Shaping a nanobody against 3-oxoacyl-[acyl-carrier-protein] reductase

The starting design is a nanobody (VHH) that sits against its target mainly through CDR2. The target is a plant 3-oxoacyl-[acyl-carrier-protein] reductase from Pentapetalae, and the sequence shown may be just one domain of it.

Target: MGENQVLNQLEPWSELKDKVVLLTGASSGIGREVCLDLGKAGCKIIAAARRVDRLEFLCSEINSLSSTGIMLAAPFELDVSSDAATIQKAVKQAWDIFGKIYVLINNAGIRGNVKTCLDLSEDEWDRVFRTNLTGAWLVSKYVCSLMRDPKRGGSVINVSSIADDGY

Starting design: QVQLVETGGGLVQPGGSLKLSCAASGSISSFDRVGWYRQAPGKQRELVATMWGGRAMVSEDSVKGRFTISRDNAKNTVYLQMNSLKPEDTAVYYCNALPWRYGGVNYWGQGTQVTVSS

Backbone model:
């Protein structure tokens, strides 16, 4: 009896079983590892990034965890630096894969070239801003709009790297 | 452009079987994912079964063991075999194809009605 309670306390991901998660920036680094962990927990994952070839390999790996043939992961092309109309259409298409999204994980981001502030070009600054801030906001805006339809709530999680690029 | 046409729907008694077919106007071997969705009255369209990466997968336990997706690339056709049908399987069933490459359009058929009632 106590063994079951200890195991339940060590499986925090079990609350997300069967929940649908959209994760941006899923093709490498932290995003890839989070997708693998969510898959092991039985979540359904929409793995989104610009490079679908990497997503296809990741999602195939996650789907191999399904012993019963239930689909756990789907790749989805999403460039969070795209304009608002493009992101809105993409978010609706992503939603339609499973008919819902319960959690959005904003993980897409880029680090500008390693330079002093005097050497950063305006174009490089705009690209970083577009991806890291505006893109995350637009994806969140359109996902939350779909979540707020009177069905159920949801969660948005923003991933940031404060001081380290060692992943 | 690719066109998808579903056939094989109809009225069937509970416990019966139907086989849906989806004929494609272009080669389906070029699509990364093909699948079947359904939409019951008053509900959102939901995934039923998909074939991706050579693997057949279903959406939920409620259709596992009853529904099987397959495809025949030589005939450019995707199938959904539905067995042990229940009244809750009543819906319009749609075929879907998603191309391998970005910027492609999701291709949807017009749908075929499946009605399970006594």
């Amino acid at each position: 009896m106590g063994e079951n309670q200890v195991l339940n306390q060590l499986e925090p991901w079990s609350e997300l079983k069967d929940k649908v998660v959209l994760l941006t920036g899923a093709s490498s680094g932290i995003g890839r590892e989070v997708c693998l962990d969510l898959g092991k927990a039985g979540c359904k994952i929409i793995a989104a990034a610009r490079r679908v070839d990497r997503l296809e390999f990741l999602c195939s790996e996650i789907n191999s965890l399904s012993s019963t043939g239930i689909m756990l992961a789907a790749p989805f092309e999403l460039d969070v630096s795209s304009d608002a109309a493009t992101i809105q259409k993409a978010v609706k298409q992503a939603w339609d894969i499973f008919g819902k999204i319960y959690v959005l994980i904003n993980n897409a981001g880029i680090r500008g070239n390693v330079k002093t502030c005097l050497d950063l070009s305006e174009d490089e600054w705009d690209r970083v801003f577009r991806t890291n801030l505006t893109g995350a906001w637009l994806v969140s805006k359109y996902v939350c709009s779909l979540m707020r339809d009177p069905k159920r709530g949801g969660s948005v999680i923003n991933v940031s790297s404060i001081a380290d690029d060692g992943y | 452009q690719v066109q998808l046409v579903e056939t094989g729907g109809g009225l069937v008694q509970p416990g019966g079987s139907l086989k849906l077919s989806c004929a494609a106007s272009g080669s389906i071997s070029s699509f990364d994912r093909v699948g079947w969705y359904r939409q019951a009255p008053g509900k959102q369209r939901e995934l039923v079964a998909t074939m991706w990466g050579g693997r057949a997968m279903v959406s939920e336990d409620s259709v596992k063991g009853r529904f099987t997706i397959s495809r025949d690339n030589a005939k450019n056709t995707v199938y959904l075999q539905m067995n042990s049908l229940k009244p809750e399987d009543t819906a319009v069933y749609y075929c879907n194809a998603l191309p391998w490459r970005y910027g492609g359009v999701n291709y949807w058929g017009q749908g075929t009605q499946v009605t399970v009632s006594s």

Residues are numbered sequentially along each chain, not by an antibody scheme. Binder V58 forms backbone-to-backbone hydrogen bonds with G69 and M71 in a target loop, while binder T50 and M57 press against that same methionine. Binder W52 lies on target C59 and P75, binder K64 rests on target T68, and the backbone of binder S59 hydrogen-bonds to target K44. In CDR3, Y102 leans on target E77, and in CDR1, D32 sits close to the like charge of target E56.

All structures and binding changes here are computational predictions, not experimental observations. Each variant edits the binder and is compared with the working design, the best one so far.

1. What happens with R55E + V58N in CDR2? The result is a predicted loss. Binder R55 only grazes target N63, S64 and S66, whereas V58 pairs its backbone with the target loop. The variant cannot be placed reliably, so its contacts are unknown. Asparagine favors an extended backbone less than valine does and might disturb that pairing, but the edits cannot be judged separately.

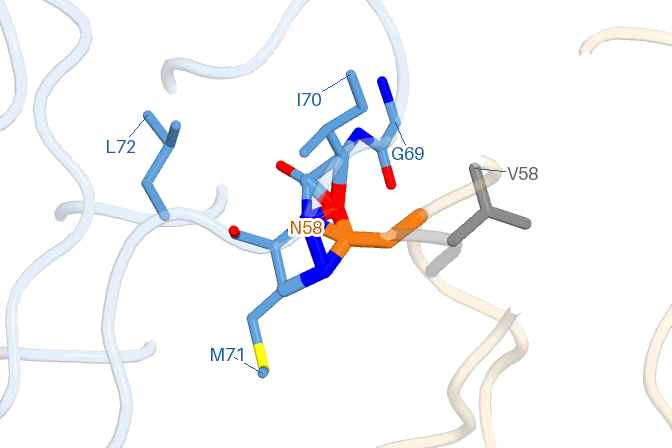
V58N beside target G69, I70 and M71, with the old side chain in gray, the new one in orange and target residues in blue. These views use one predicted model apiece and draw its polar contacts as dashes; the discussion ignores those that don't recur across predictions.

2. How does A56R + Y102H fare? It is inferior by the score, so the starting design stays. Binder A56 has no lasting contact, and Y102 lies against target E77. No dependable arrangement emerges after the edits. A long, charged arginine may fit poorly in CDR2, or histidine may be a poor substitute for the tyrosine ring.

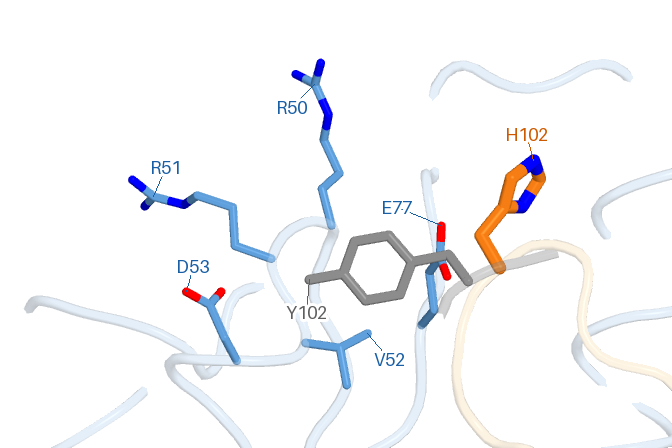
Y102H with target R50, V52, D53 and E77.

3. Does adding a methyl group through S59T matter? It brings a predicted gain, and this variant becomes the working design. Threonine keeps the backbone hydrogen bond that serine makes to target K44, and binder K64 now meets target I70. Because threonine branches near the backbone and favors extended strands, it plausibly steadies the segment running beside the target loop.

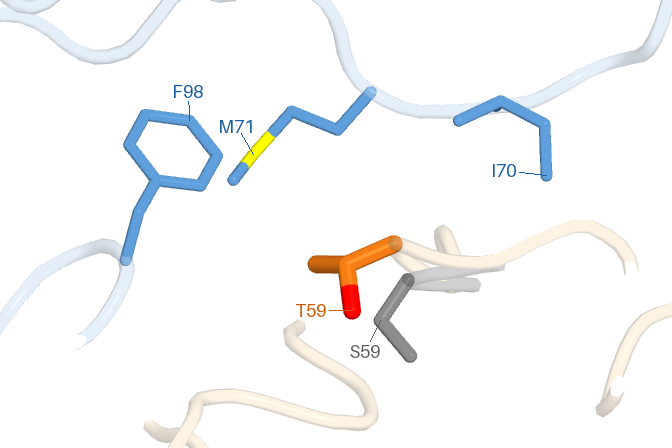
S59T with target I70, M71 and F98.

4. What about T50D + R55G + M57P + Y102N? This is a large predicted loss, with no trustworthy binding pose. In the working design, T50 and M57 contact target M71, R55 skims the surface, and Y102 meets target E77. Aspartate would put a charge beside a nonpolar methionine, and proline could distort the CDR2 strand. Either is a reasonable suspect, though neither is isolated.

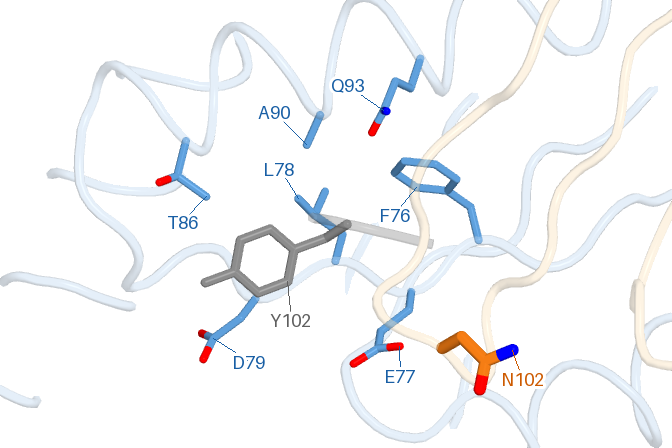
Y102N near target F76, E77 and Q93, with the variant laid onto the earlier design's pose.

5. Where does M57I + W100F + Y102G + G104S lead? It is far inferior by the score. Beforehand, binder M57 rests on target N63 and M71, W100 brushes target P75, Y102 contacts target E77, and the G104 backbone hydrogen-bonds to target Q93. Afterward, the binder's position is uncertain. Adding one glycine and removing another may change how CDR3 bends, and position 102 also loses its side chain.

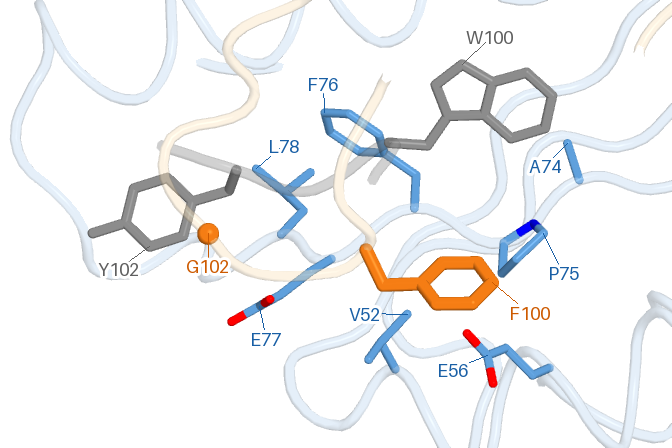
Y102G and W100F near target A74, P75 and E77, with the variant superimposed on the earlier design's pose.

6. What does R33K + V58Y + G104A do? It produces a large predicted loss and leaves no credible complex. Binder R33 has no consistent partner here, while V58 and G104 use their backbones to bond with target M71 and Q93, respectively. A larger side chain can upset a backbone bond by crowding or reshaping its surroundings, which may happen with tyrosine or alanine here.

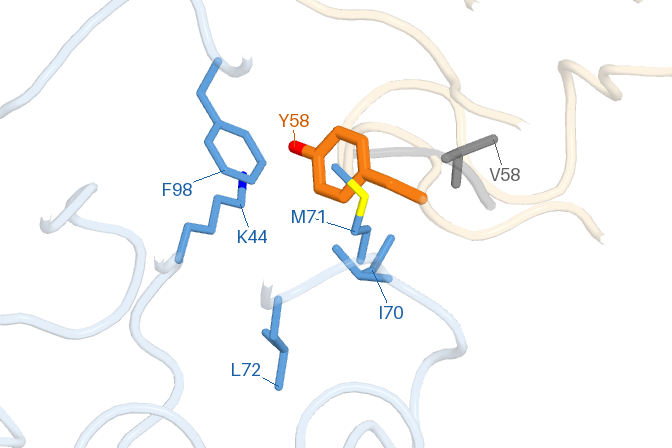
V58Y near target K44, I70 and M71, with the variant placed in the earlier design's pose.

7. How does the pair V58L + P99S compare? It is far inferior to the working design by the score. Binder V58 bonds with the backbone of target M71, and P99 makes no steady contact. Leucine keeps the nonpolar character of valine, while serine lifts proline's constraint on CDR3. The variant has no settled pose, and the old contacts do not explain so large a drop.

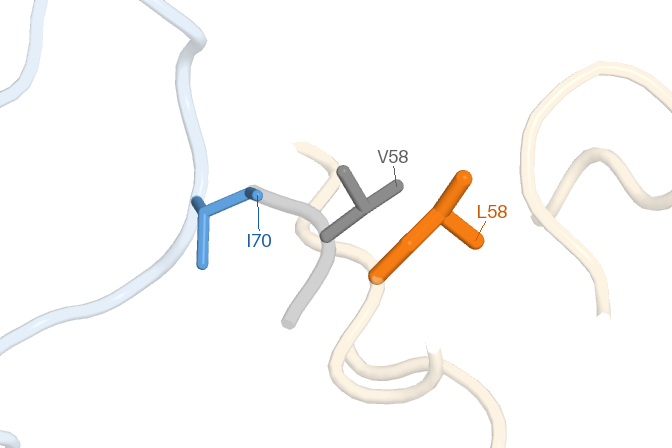
V58L beside target I70.

8. What follows from V58Y + R101S + N106K? A large predicted loss follows, with the binder's placement unresolved. Binder R101 and N106 only brush target E77 and Q93, respectively, whereas V58 pairs with target M71. Tyrosine at 58 also appears in variant 6, which suggests that a bulky ring suits this site poorly, although other edits accompany it each time.

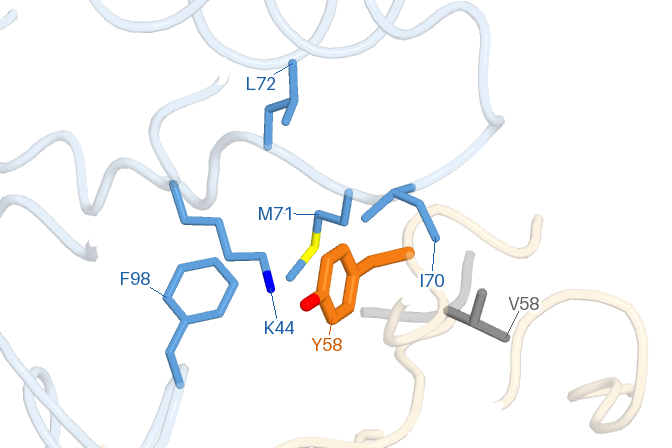
V58Y among target I70, M71, L72 and F98, with the variant overlaid on the earlier design's pose.

9. And R33Q + L98F + R101N + G103M? This variant is far inferior by the score, so the working design still carries only S59T. Binder R33 and L98 lack steady contacts, R101 grazes target E77, and G103 grazes target Q93. Little direct contact is at stake, yet no convincing pose remains. Bulkier residues at 98 and 103 might alter the shape of CDR3.

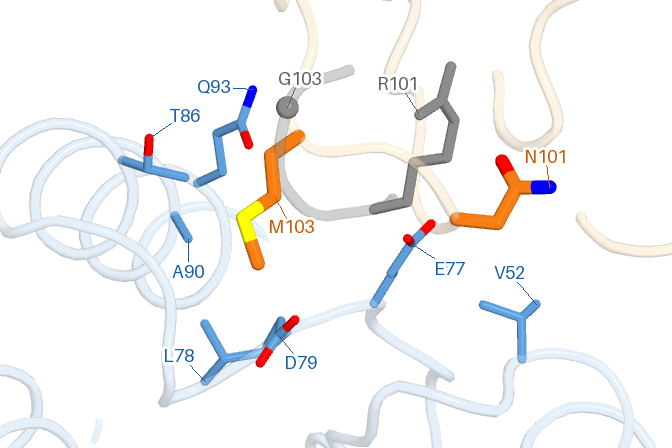
G103M and R101N with target V52, E77, A90 and Q93.

10. What comes of W100F + Y102T + V105Y, all in CDR3? It is superior by the score and becomes the working design. Where W100 hardly reaches target P75, F100 nestles against target A74, P75 and I97 and pairs its backbone with target E77. T102 replaces tyrosine's packing on that glutamate with a hydrogen bond from its own backbone, while position 105 remains without a steady partner. Binder P99 and R101 also gain contact with target I97 and V52, respectively. The smaller ring may let the loop settle closer to this nonpolar patch, but W100F is also part of the loss in variant 5, so the credit belongs to the combination.

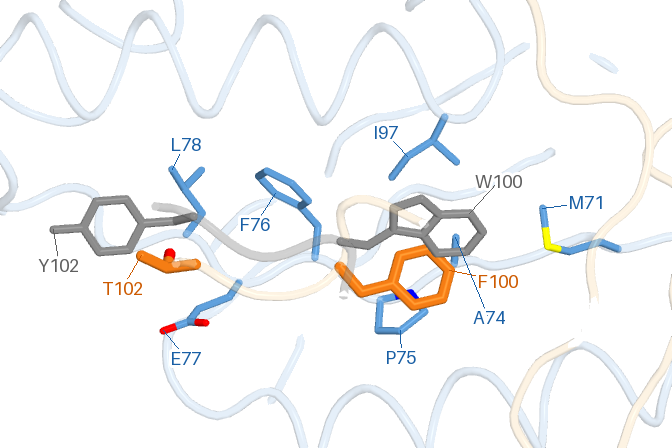
W100F and Y102T with target A74, P75, E77 and I97.

11. How does the design respond to R33G + R55G + V58H + P99V? It suffers a large predicted loss and can no longer be positioned with confidence. In the working design, R33 now forms a salt bridge with target E56, R55 makes only glancing contact, V58 pairs with the target loop, and P99 rests on target Q93 and I97. Glycine cannot keep the salt bridge, the added flexibility may loosen the loops, and histidine again brings a ring to 58. Their shares of the loss are unknown.

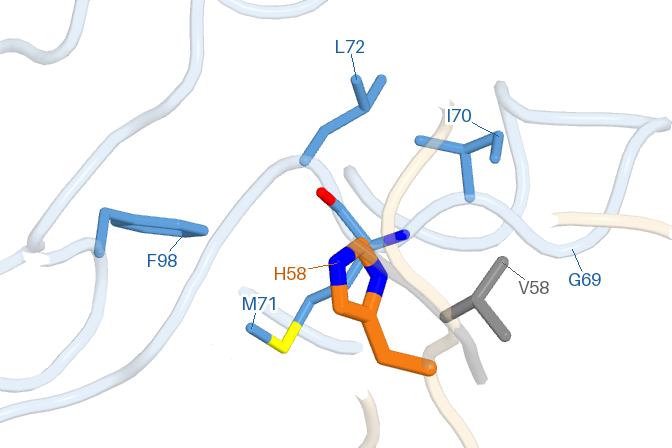
V58H near target G69, I70 and M71, with the variant set onto the earlier design's pose.

12. What does N106S do alone? It is far inferior by the score. Asparagine grazes target Q93, and serine only grazes target Q93 and D96, so the larger changes lie elsewhere. Binder R33 trades its salt bridge with target E56 for a hydrogen bond to the backbone of target P75. P99 comes off target I97, and F100 comes off target P75. Binder Y37 gains packing on target I97 and G104 a backbone bond to target Q93, but these apparently fail to compensate.

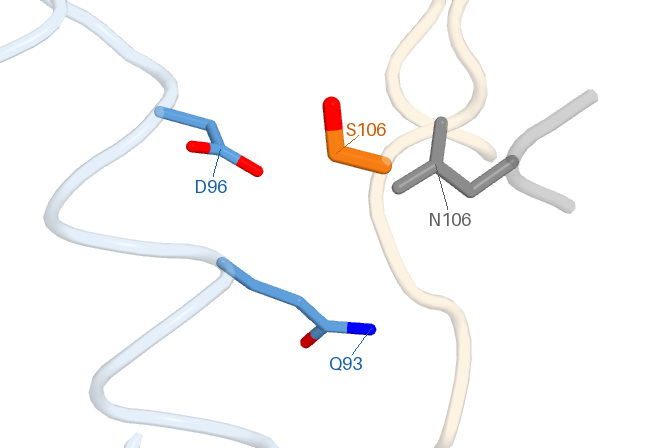
N106S with target Q93 and D96.

13. What is the effect of T50G? It is a large predicted loss, and the working design is unchanged. Binder T50 lies against target M71, and without its side chain no reliable pose is found. This single edit shows that the position matters, probably because threonine helps enclose the methionine, keeps the strand firm, or both.

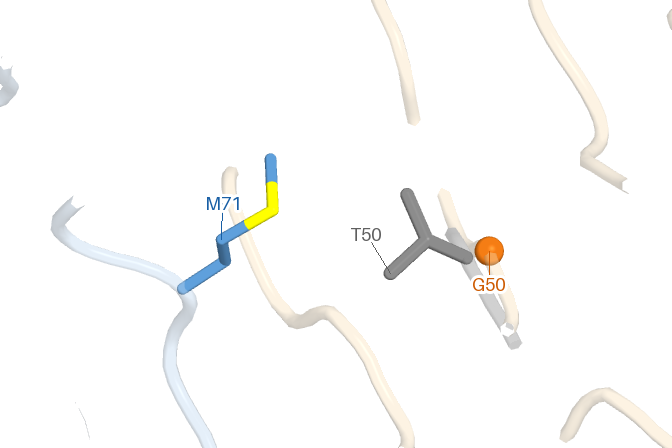
T50G beside target M71, with the variant laid over the earlier design's pose.

14. What happens when R33M + V58L + P99S + N106S come together? They yield a predicted gain, and all are carried forward. Position 33 gives up its salt bridge with target E56, and the methionine finds a nonpolar partner in target I97. L58 keeps the backbone pairing with target M71, though not with target G69. S99 exchanges proline's packing for a backbone hydrogen bond to target Q93. Position 106, formerly just brushing that glutamine, now rests against target D96 and hydrogen-bonds to it, as suits a hydroxyl beside an acid. Binder Y37 contacts target I97 and bonds to the target backbone at D96 and I97, while binder L47 and K64 lose their contacts with target I97 and I70. The last three edits appear in large losses in variants 7 and 12. R33M may permit a fit in which they become useful, but no variant isolates it.

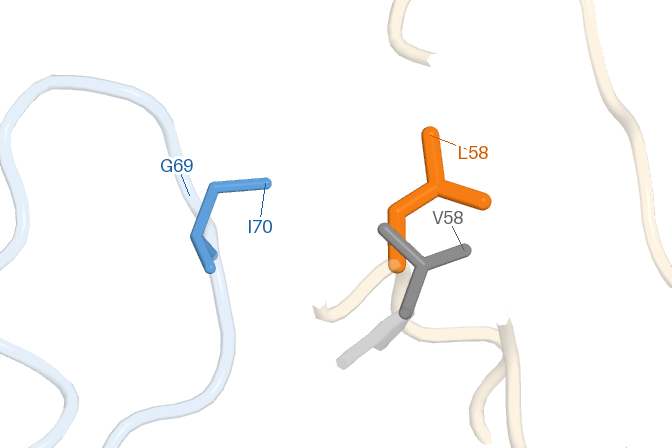
V58L with target G69 and I70.

15. How does R55E + G103P turn out? It is superior by the score and becomes the working design. Position 55 has no steady contact before or after, and proline gives up glycine's faint touch on target K89 and Q93. Its neighbor T102, however, shifts its packing from target E77 to target F76 and A90. Proline may stiffen CDR3 in a shape that directs threonine toward those nonpolar residues, though a contribution from the charge reversal cannot be excluded.

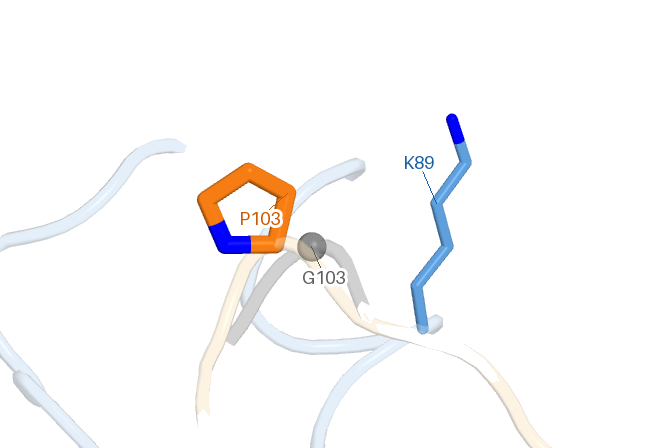
G103P with target K89.

Variant 15 is the best design overall, a large predicted gain over the start. It carries R33M + R55E + V58L + S59T + P99S + W100F + Y102T + G103P + V105Y + N106S, and its interface is modelled with confidence.

Final design: QVQLVETGGGLVQPGGSLKLSCAASGSISSFDMVGWYRQAPGKQRELVATMWGGEAMLTEDSVKGRFTISRDNAKNTVYLQMNSLKPEDTAVYYCNALSFRTPGYSYWGQGTQVTVSS

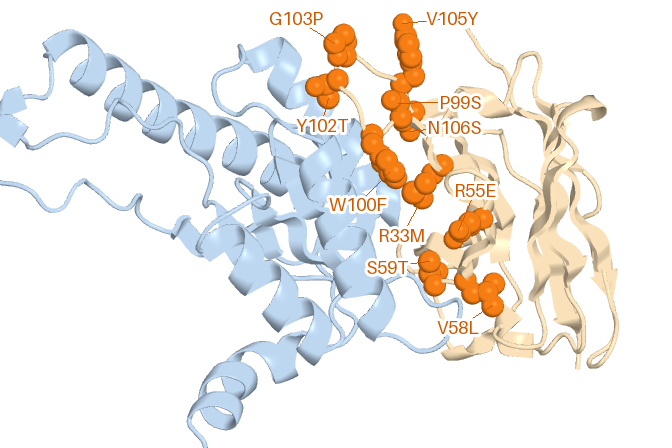
The whole final complex, with the target in pale blue, the binder in pale orange and side chains that differ from the start as orange spheres.

What does this target want from a binder? The predictions favor close packing around target M71, supplied by binder M33, T50, W52, M57 and T59, with valine or leucine at 58 maintaining the backbone pairing. In CDR3, they favor phenylalanine at 100 over target A74, P75 and I97, and a compact threonine at 102 against target F76 and A90, with both backbones bonding to target E77.

Polar contacts surround this core. The backbones of binder S99 and R101 bond to target Q93, binder S106 and W108 bond to target D96, and binder E60 forms a salt bridge with target K44. The binder's framework extends the nonpolar surface, with Y37 and L47 on target F98.

The predictions disfavor glycine at binder position 50. Less certainly, since these edits come in groups, they disfavor aspartate at 50, proline at 57, and asparagine or aromatic rings at 58. Leucine at 58 and serines at 99 and 106 are favored only when they arrive together with methionine at 33, so they are best treated as a set.